Interviewer: The target is protein-L-isoaspartate O-methyltransferase from Alphaproteobacteria: MSTFQKMKENMIQGQFLPGLVKDENLLNIFRKIDRETYLGNNFKHMAYSDIHIRVSNQRYFISPFSLAKILDKSEINSKDVVLLVGSGCGYESAIVSKMASTVMALEENINFFKQAETHLTNNQIDNVMNINGSFLRGCKKYSPYDIIIILGSLEKPSEDLLNQLSDNGKLLVCENYEDNLDESKLFMYTKIKKKILREYVCDLNMPKLTFNIKKQTTFNLES

The starting binder is a nanobody, numbered sequentially along its chain: QVQLVESGGGLVQPGGSLRLSCVDSRSSSNIVSKNWYRQAPGKERELVAALTEYGIPYYADSVKGRFTISRDNAKNTVYLQMRDLKPEDTAVYYCNLVTKSGYGGGPWGQGTQVTVSS

Computed backbone of the complex, before any changes:
């Protein structure tokens, strides 16, 4: 058993099972996907650690347990079209690709977007469409979505994202209203008869998903 | 604040051995990974070895089989045993602790110089 395979089993036994993520189909998907192949060499040793990895100044690779907990609560089925907001370098997309019919993977950062395309191709994942676009705007072109997952915390989901849910669709997001950077709670928004119902799911701490700055009001500078 | 003190560096000939030590001046119960990095002149800092969550060692390919990472929790000390040293191992070696709240950044000690030269 390789070093990474030992770490992966410790993730299951030491993080998922004690945290009440026990669905065998979900656990088997996590066993089959090599999380370390989605990380740079300086991060691979922490691939299976119960930590959010800071991969840039404003971006985190969320912990395996946080992803597993959200997915355990999501009720994704094999016919669903899923939008991932903040899809990063492609790991979460690969996991969800084994649960859903199609994954739309939305990423604002062009470098993470390009990394995700490479990672998913190299790992032979073929039902993910990578989209470089705004987190706030979602992707209306391929809407509606049965499930939307925000891979980070927000104060609240945008109206554009909620409007892109199908009938009976669900949006899962960790919300952080306080200036306590390490505390958030998982909420589920369900569209029923054109109304949005919001319910608390569980405590789950997630780093903030930061947005691109739209523009400077006084400048016309190219970046 | 965590204060990290590296020691054990020096000048050694190719094929030689050194044992580096890293002492954390205070105990912490939320450590996820204990790491050794190195930085050669004009190069970026790179991971060399780690004791990961659950005590599993990890090594960069360039040092696997030659370096061994270990710990003594009673002394709050992490060791890097380096054997069969090569000129390309010449660098300043830093230890670093990752905590559950720290997300993988500093603090860094001053480091300890390892020079492999004939």
């Amino acid at each position: 058993m390789s070093t990474f395979q030992k770490m992966k089993e410790n993730m299951i036994q030491g993080q998922f099972l004690p945290g009440l993520v026990k669905d065998e189909n979900l656990l088997n998907i996590f066993r089959k996907i090599d999380r370390e192949t989605y990380l740079g060499n300086n991060f691979k040793h922490m691939a299976y650690s119960d930590i959010h990895i800071r991969v840039s100044n404003q971006r985190y690779f969320i912990s395996p347990f946080s992803l597993a907990k959200i997915l355990d609560k999501s009720e994704i089925n094999s016919k669903d079209v899923v939008l991932l907001v903040g899809s990063g370098c492609g790991y979460e997309s690969a996991i969800v690709s084994k649960m859903a019919s199609t994954v739309m993977a939305l990423e604002e950062n062009i470098n993470f977007f390009k990394q995700a395309e490479t990672h998913l191709t190299n790992n032979q994942i073929d039902n993910v469409m990578n989209i470089n676009g705004s987190f706030l705007r979602g992707c209306k072109k391929y809407s509606p979505y049965d499930i939307i997952i925000i891979l980070g915390s927000l104060e609240k989901p945008s109206e554009d994202l909620l409007n892109q849910l199908s009938d009976n669709g669900k949006l899962l997001v960790c919300e952080n209203y306080e200036d306590n950077l390490d505390e958030s709670k998982l909420f589920m928004y369900t569209k029923i008869k054109k109304k949005i119902l919001r319910e608390y799911v569980c405590d789950l701490n997630m780093p903030k998903l930061t947005f691109n700055i739209k523009k400077q009001t006084t400048f016309n500078l190219e970046s | 604040q965590v204060q990290l003190v590296e020691s054990g560096g020096g000048l050694v000939q190719p094929g030689g051995s050194l044992r580096l030590s890293c002492v954390d001046s205070r105990s912490s119960s939320n450590i996820v990974s204990k790491n050794w990095y190195r930085q050669a002149p004009g190069k970026e800092r790179e991971l060399v070895a780690a004791l990961t969550e659950y005590g599993i060692p990890y090594y960069a390919d360039s040092v696997k089989g030659r370096f061994t990472i270990s710990r003594d929790n009673a002394k709050n000390t992490v060791y890097l045993q380096m054997r069969d040293l090569k000129p390309e191992d010449t660098a300043v070696y830093y230890c670093n602790l990752v905590t559950k709240s720290g997300y993988g950044g500093g603090p860094w000690g001053q480091g300890t110089q390892v020079t492999v030269s004939s």

Designer: All structures and outcomes here are computed predictions, not measurements.

Interviewer: The first candidate is Y54H+Y103V. Binder Tyr54, in CDR2, rests against target Asn10, while Tyr103, in CDR3, grazes target His52, Ile53 and Arg54. Is predicted binding lower or higher afterward?

Designer: Neither; it is essentially the same, so the starting design remains the running best. His54 still meets target Asn10, and Val103 only brushes target Tyr60. Neither tyrosine seems essential in this pose.

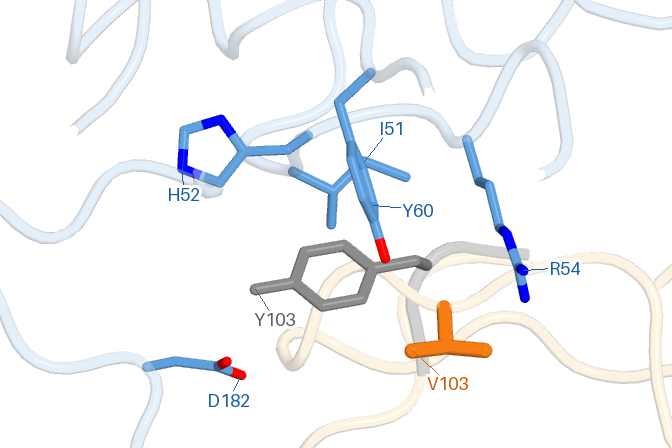
Y103V near target His52, Arg54 and Tyr60, with the old side chain gray, the new one orange and target residues blue. Dashes in these pictures mark polar contacts in a single prediction; the text counts only contacts that most of the models share.

Interviewer: Binder Val32, in CDR1, sits against target Ile51. In CDR2, Thr52 skims target Met7 and His45, and Glu53 skims target Ser49 and Asp50. Would swapping to V32M+T52S+E53I improve our hit?

Designer: No, it is a large predicted setback. The candidate has no reliable bound arrangement, so contacts cannot tell us which mutation is responsible.

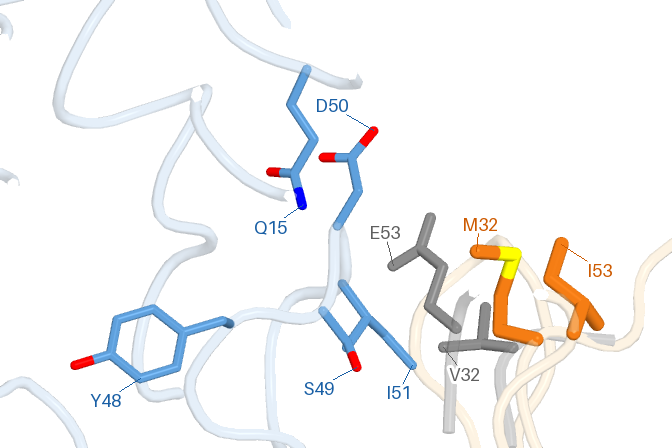
V32M and E53I laid onto the earlier design's pose, near target Ser49, Asp50 and Ile51.

Interviewer: Binder Ile56, in CDR2, leans on target Met7. Might I56Y be expected to bind more poorly?

Designer: No; predicted binding is similar, and Ile56 stays. The tyrosine reaches target Thr3 and Lys6 as well as Met7, but covering more of this helix apparently adds little.

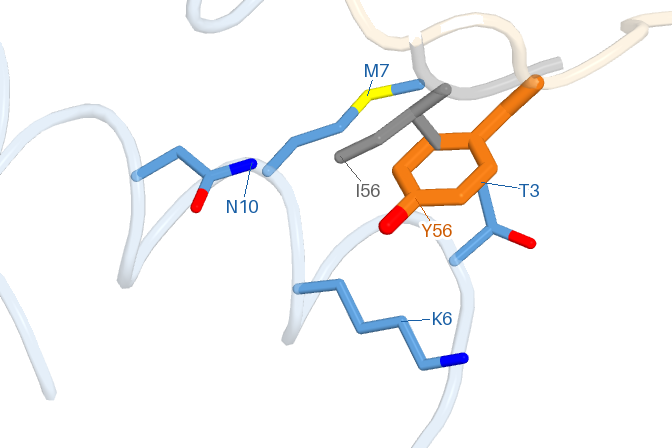
I56Y beside target Thr3, Lys6 and Met7.

Interviewer: Binder Asn35, in CDR1, hydrogen-bonds to target His45, and Thr52 lightly touches that histidine and target Met7. If we make N35Q+T52L, do we lose affinity?

Designer: Yes, predicted affinity falls. No dependable pose emerges. Both replacements are larger and might crowd the histidine, but their effects cannot be separated.

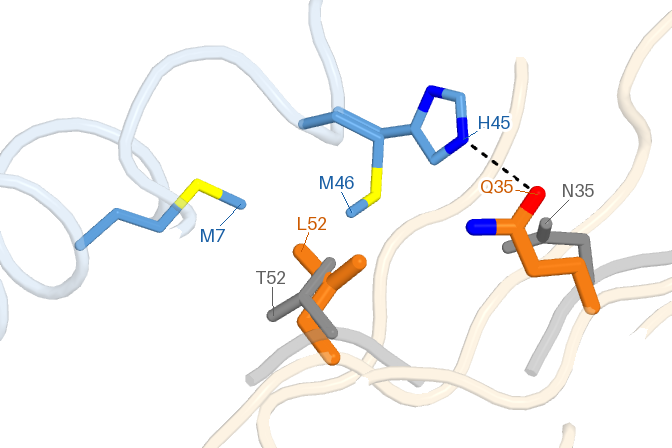
N35Q and T52L with target Met7, His45 and Met46.

Interviewer: T52V alone changes that same binder threonine, at the edge of target Met7 and His45. Is binding lower or higher?

Designer: Much higher in the prediction, and this becomes the running best. Val52 settles against target His45, and neighbouring binder Glu53 now rests on target Ser49. Valine has nearly threonine's shape, with a methyl replacing the hydroxyl, so it probably gives the histidine ring a nonpolar surface without extra bulk.

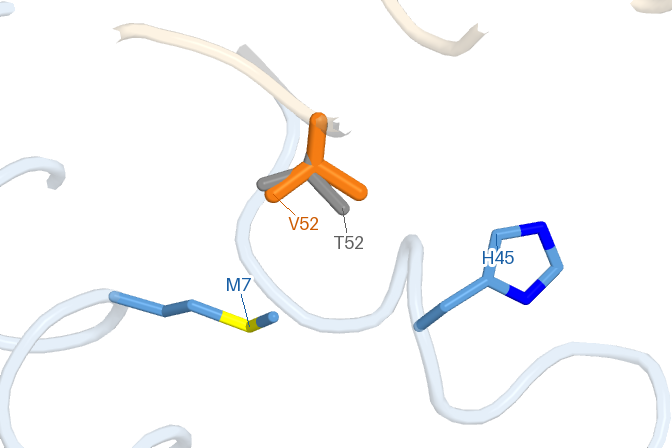
T52V with target Met7 and His45.

Interviewer: Binder Tyr58, in CDR2, lies against target Phe4, Met7 and His45, and Tyr103 now contacts target Met46. Would Y58I+Y103D improve on the running best?

Designer: No, a major setback is predicted. Ile58 trades target Phe4 for Thr3, and Asp103 finds no lasting partner. Target Asp50 also loses a backbone hydrogen bond from binder Glu53 and its salt bridge with binder Lys100. Removing both rings may loosen the wider interface.

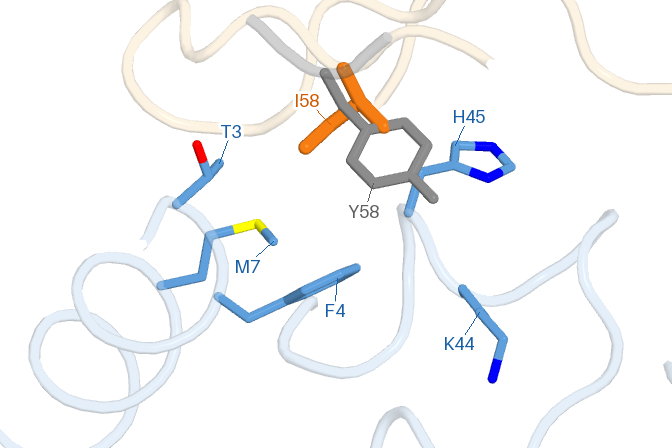
Y58I among target Thr3, Phe4, Met7 and His45.

Interviewer: Binder Pro57, in CDR2, just reaches target Thr3, and Gly102, in CDR3, just reaches target His52. Might P57E+G102S bind more poorly?

Designer: No; it is expected to bind better, and both mutations carry forward. Their own contacts don't explain it: Glu57 still only grazes target Thr3, and Ser102 has no consistent contact. Binder Tyr103, however, now lies against target His52, Arg54 and Tyr60, with a backbone-to-backbone hydrogen bond to that arginine, so CDR3 may sit more favorably.

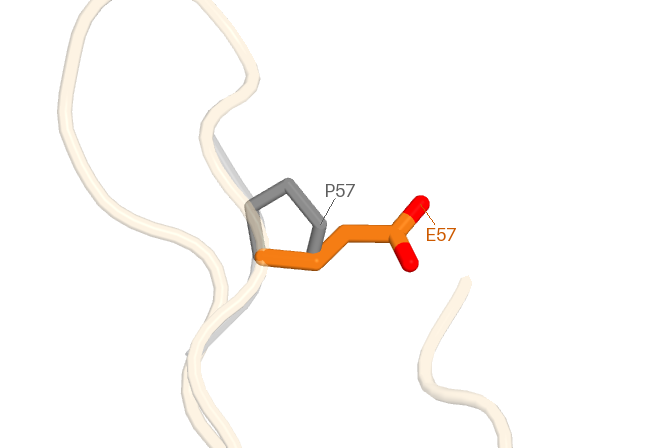
P57E, with no target residue close enough to be drawn.

Interviewer: Binder Lys34, in CDR1, has no stable contact with the target. Does K34R cost us affinity?

Designer: No, predicted affinity is kept, and the running best is unchanged. Arg34 preserves the charge and likewise finds no target partner. Binder Tyr103 gains a hydrogen bond to target Asp182, without evident benefit.

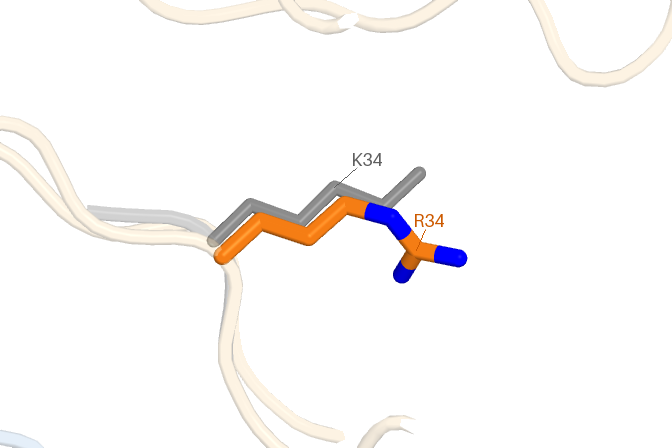
K34R, with no target residue near enough to show.

Interviewer: Y58R+Y103E replaces the binder tyrosine on target Phe4, Met7 and His45 and the one on target His52, Arg54 and Tyr60. Does binding go down or up?

Designer: Far down, by prediction. Arg58 keeps the same neighbours, while Glu103 holds only target Tyr60, through packing and a hydrogen bond. Binder Val32 gains target Ser49, but Ile56 leaves target Lys6 and Lys100 leaves target Ile51. Charged side chains probably substitute poorly for a ring at one or both sites.

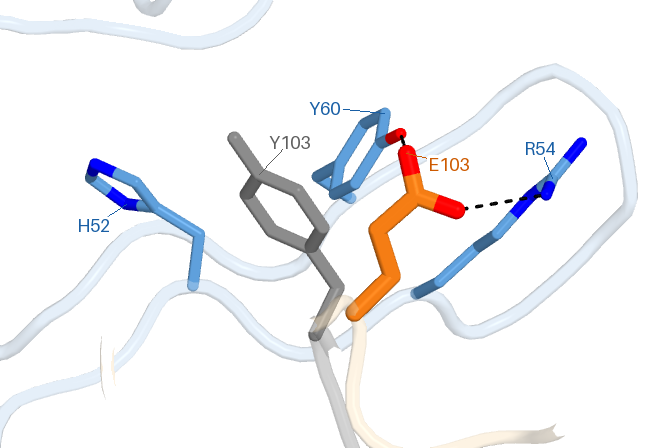
Y103E with target His52, Arg54 and Tyr60.

Interviewer: Binder Ser33, in CDR1, touches target Met46, and Tyr58 spans target Phe4, Met7 and His45. Gly104, in CDR3, skims target Met46, Ile51 and His52. Would S33T+Y58E+G104L be an improvement?

Designer: No, it is a large computed setback. Thr33 keeps target Met46 and Leu104 meets target Phe43 and Met46, but Glu58 loses target Phe4. Binder Val98 shifts from target Met46 to Ile51, which binder Lys100 leaves, and Tyr103 loses its backbone bond. Either the missing ring or a displaced CDR3 could contribute.

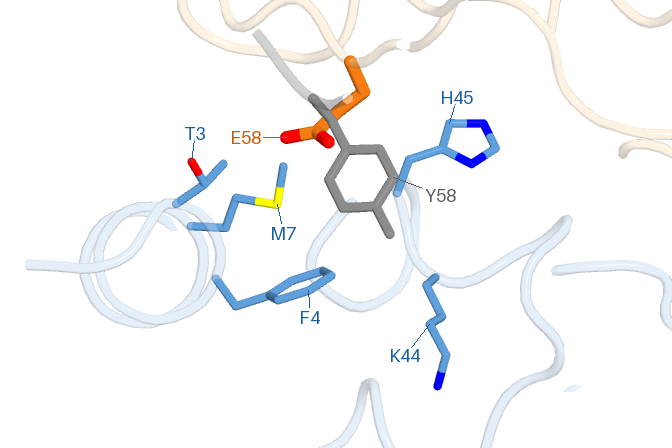
Y58E near target Phe4, Met7 and His45.

Interviewer: Y58I by itself replaces the binder ring lying on target Phe4, Met7 and His45. Should we expect poorer binding?

Designer: Yes, poorer binding is expected. Ile58 retains target Met7 and His45 but misses Phe4, and binder Ser33 comes off target Met46. This isolates position 58 and suggests that hydrophobicity is not enough: the ring's reach and flat shape probably matter.

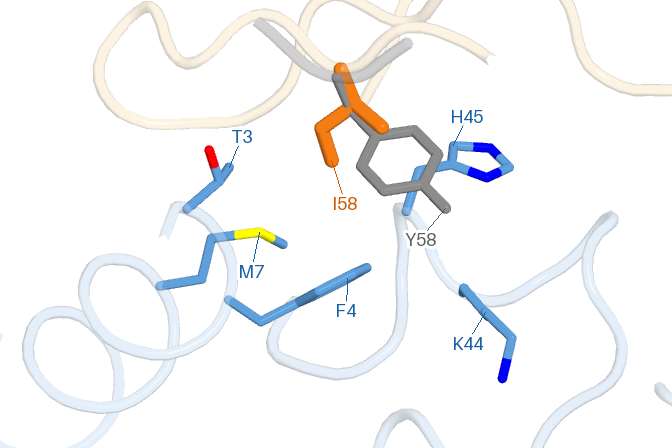
Y58I beside target Phe4, Met7 and His45.

Interviewer: Binder Ser28 and Ile31, in CDR1, and Gly105, in CDR3, all lack persistent target contacts. If we make S28I+I31V+G105Q, do we lose affinity?

Designer: No, we gain predicted affinity, and all three join the running best. Ile28 and Val31 remain uninvolved, while Gln105 lies along target Arg54 and hydrogen-bonds to its backbone. An amide suits the backbone of a strand, making glutamine the likeliest contributor, though no candidate isolates it.

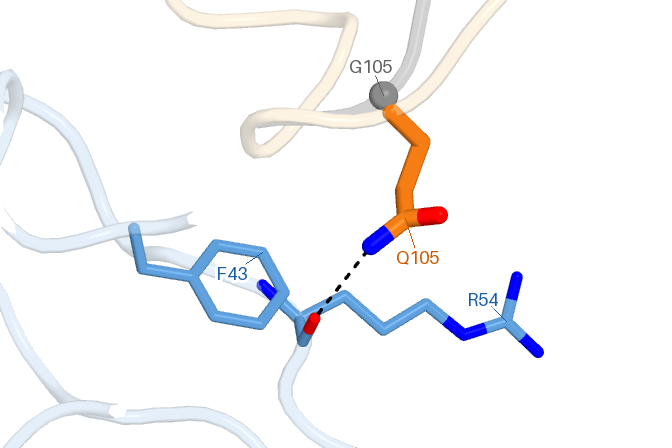
G105Q with target Phe43 and Arg54.

Interviewer: Binder Tyr54 rests on target Asn10, and Gly104 brushes target Phe43, Met46, Ile51 and His52. Is binding lower or higher after Y54T+G104H?

Designer: Predicted binding is much lower. Thr54 keeps target Asn10 and His104 reaches target Arg54, but binder Val52 loses target His45, and Glu53 loses its packing and hydrogen bond with target Ser49. Either mutation might be unsettling CDR2.

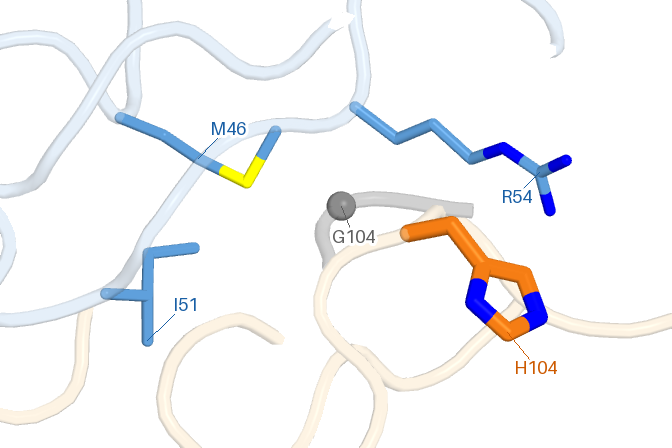
G104H near target Met46, Ile51 and Arg54.

Interviewer: Binder Tyr103 nestles among target His52, Arg54 and Tyr60. Would swapping the running best for Y103R improve our hit?

Designer: No, the prediction is a setback. Arg103 keeps target Tyr60 and the backbone bond, and adds a salt bridge to target Asp182. But packing against target His52 and Arg54 disappears, as does binder Gln105's hydrogen bond. The new charge pair apparently cannot repay those losses.

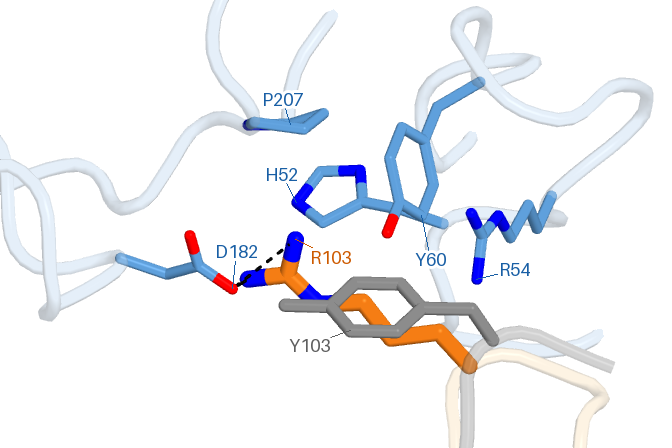
Y103R with target His52, Arg54, Tyr60 and Asp182.

Interviewer: Y54H alone changes the binder tyrosine next to target Asn10. Might it bind more poorly?

Designer: No; modelled binding is similar, and Tyr54 is retained. Histidine makes the same contact, which suggests that either polar ring serves here.

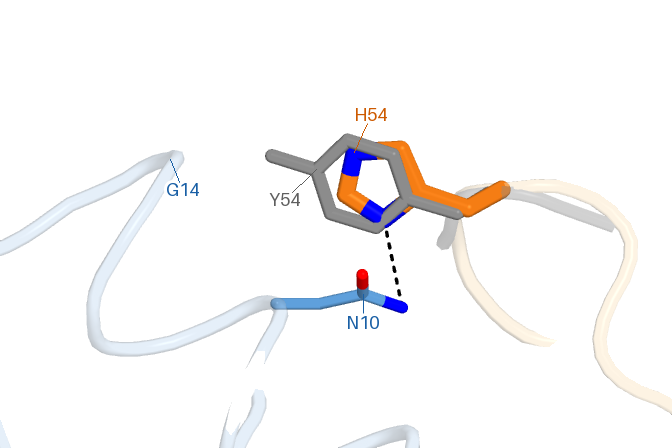
Y54H with target Asn10 and Gly14.

Interviewer: Binder Ser33 and CDR3's Val98 both touch target Met46, while Tyr103 holds target His52, Arg54 and Tyr60. Do we lose affinity with S33D+V98T+Y103E?

Designer: Yes, predicted affinity falls sharply. The pose is too uncertain to read contacts from. Added polarity around the methionine and loss of the tyrosine ring are both plausible causes.

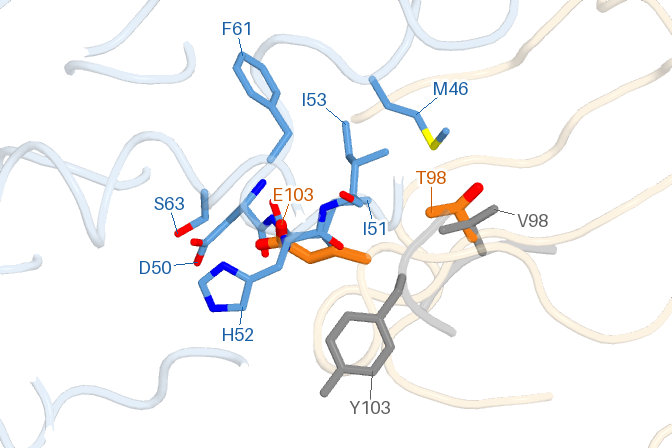
V98T and Y103E laid onto the earlier design's pose, near target Met46, Ile51 and His52.

Interviewer: Binder Glu53 touches and hydrogen-bonds to target Ser49, and Tyr58 covers target Phe4, Met7 and His45. Is binding lower or higher after E53I+Y58F?

Designer: Lower, in the prediction. Phe58 preserves the ring's contacts, whereas Ile53, whose side chain cannot hydrogen-bond, has no regular partner. That points toward position 53, although the missing tyrosine hydroxyl may also matter.

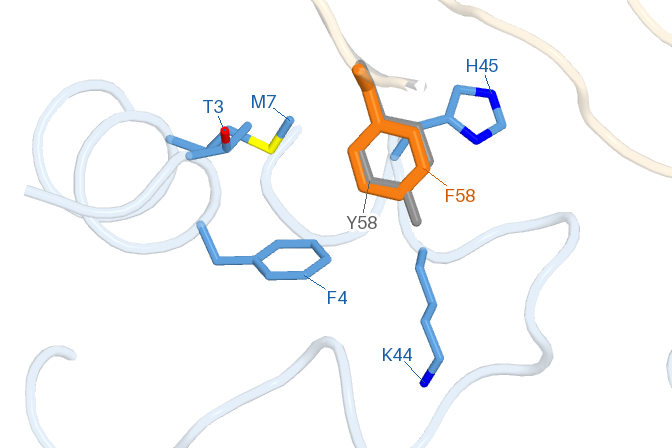
Y58F among target Phe4, Met7 and His45.

Interviewer: Which design is best overall?

Designer: The one carrying S28I+I31V+T52V+P57E+G102S+G105Q. It has a confidently modelled interface and is predicted to bind far better than the start. Its sequence is: QVQLVESGGGLVQPGGSLRLSCVDSRSISNVVSKNWYRQAPGKERELVAALVEYGIEYYADSVKGRFTISRDNAKNTVYLQMRDLKPEDTAVYYCNLVTKSSYGQGPWGQGTQVTVSS

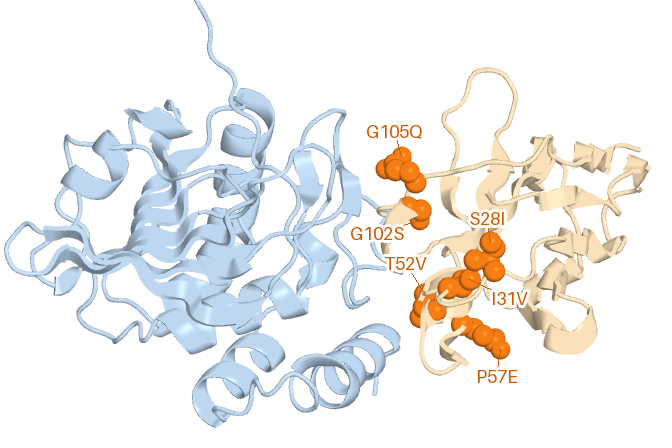
The whole final complex, with the target pale blue, the binder pale orange and side chains that differ from the start as orange spheres.

Interviewer: What does this target want from a binder?

Designer: The predictions favor a close fit around target His45, supplied by binder Asn35, Leu47, Ala50, Val52 and Tyr58. The clearest preferences are a small, branched, nonpolar side chain at binder position 52 and an aromatic ring at 58 that also reaches target Phe4 and Met7.

Along the same target loop, the best design sets binder Ser33 and Val98 on target Met46, hydrogen-bonds Glu53 to target Ser49 and pairs Lys100 with target Asp50, while framework residues hold target Asn42. None of these is tested alone. Once CDR3 lies beside target Arg54, the predictions favor tyrosine at binder position 103 and probably a hydrogen-bonding amide at 105.

The binder tolerates Arg34, His54 and Tyr56 without predicted gain. Candidates with charge at 58 or 103, bulk in place of Gly104, or isoleucine at 53 all fare worse, though most carry other mutations too. Above all, the predictions favor keeping the established packing over trading it for a new contact.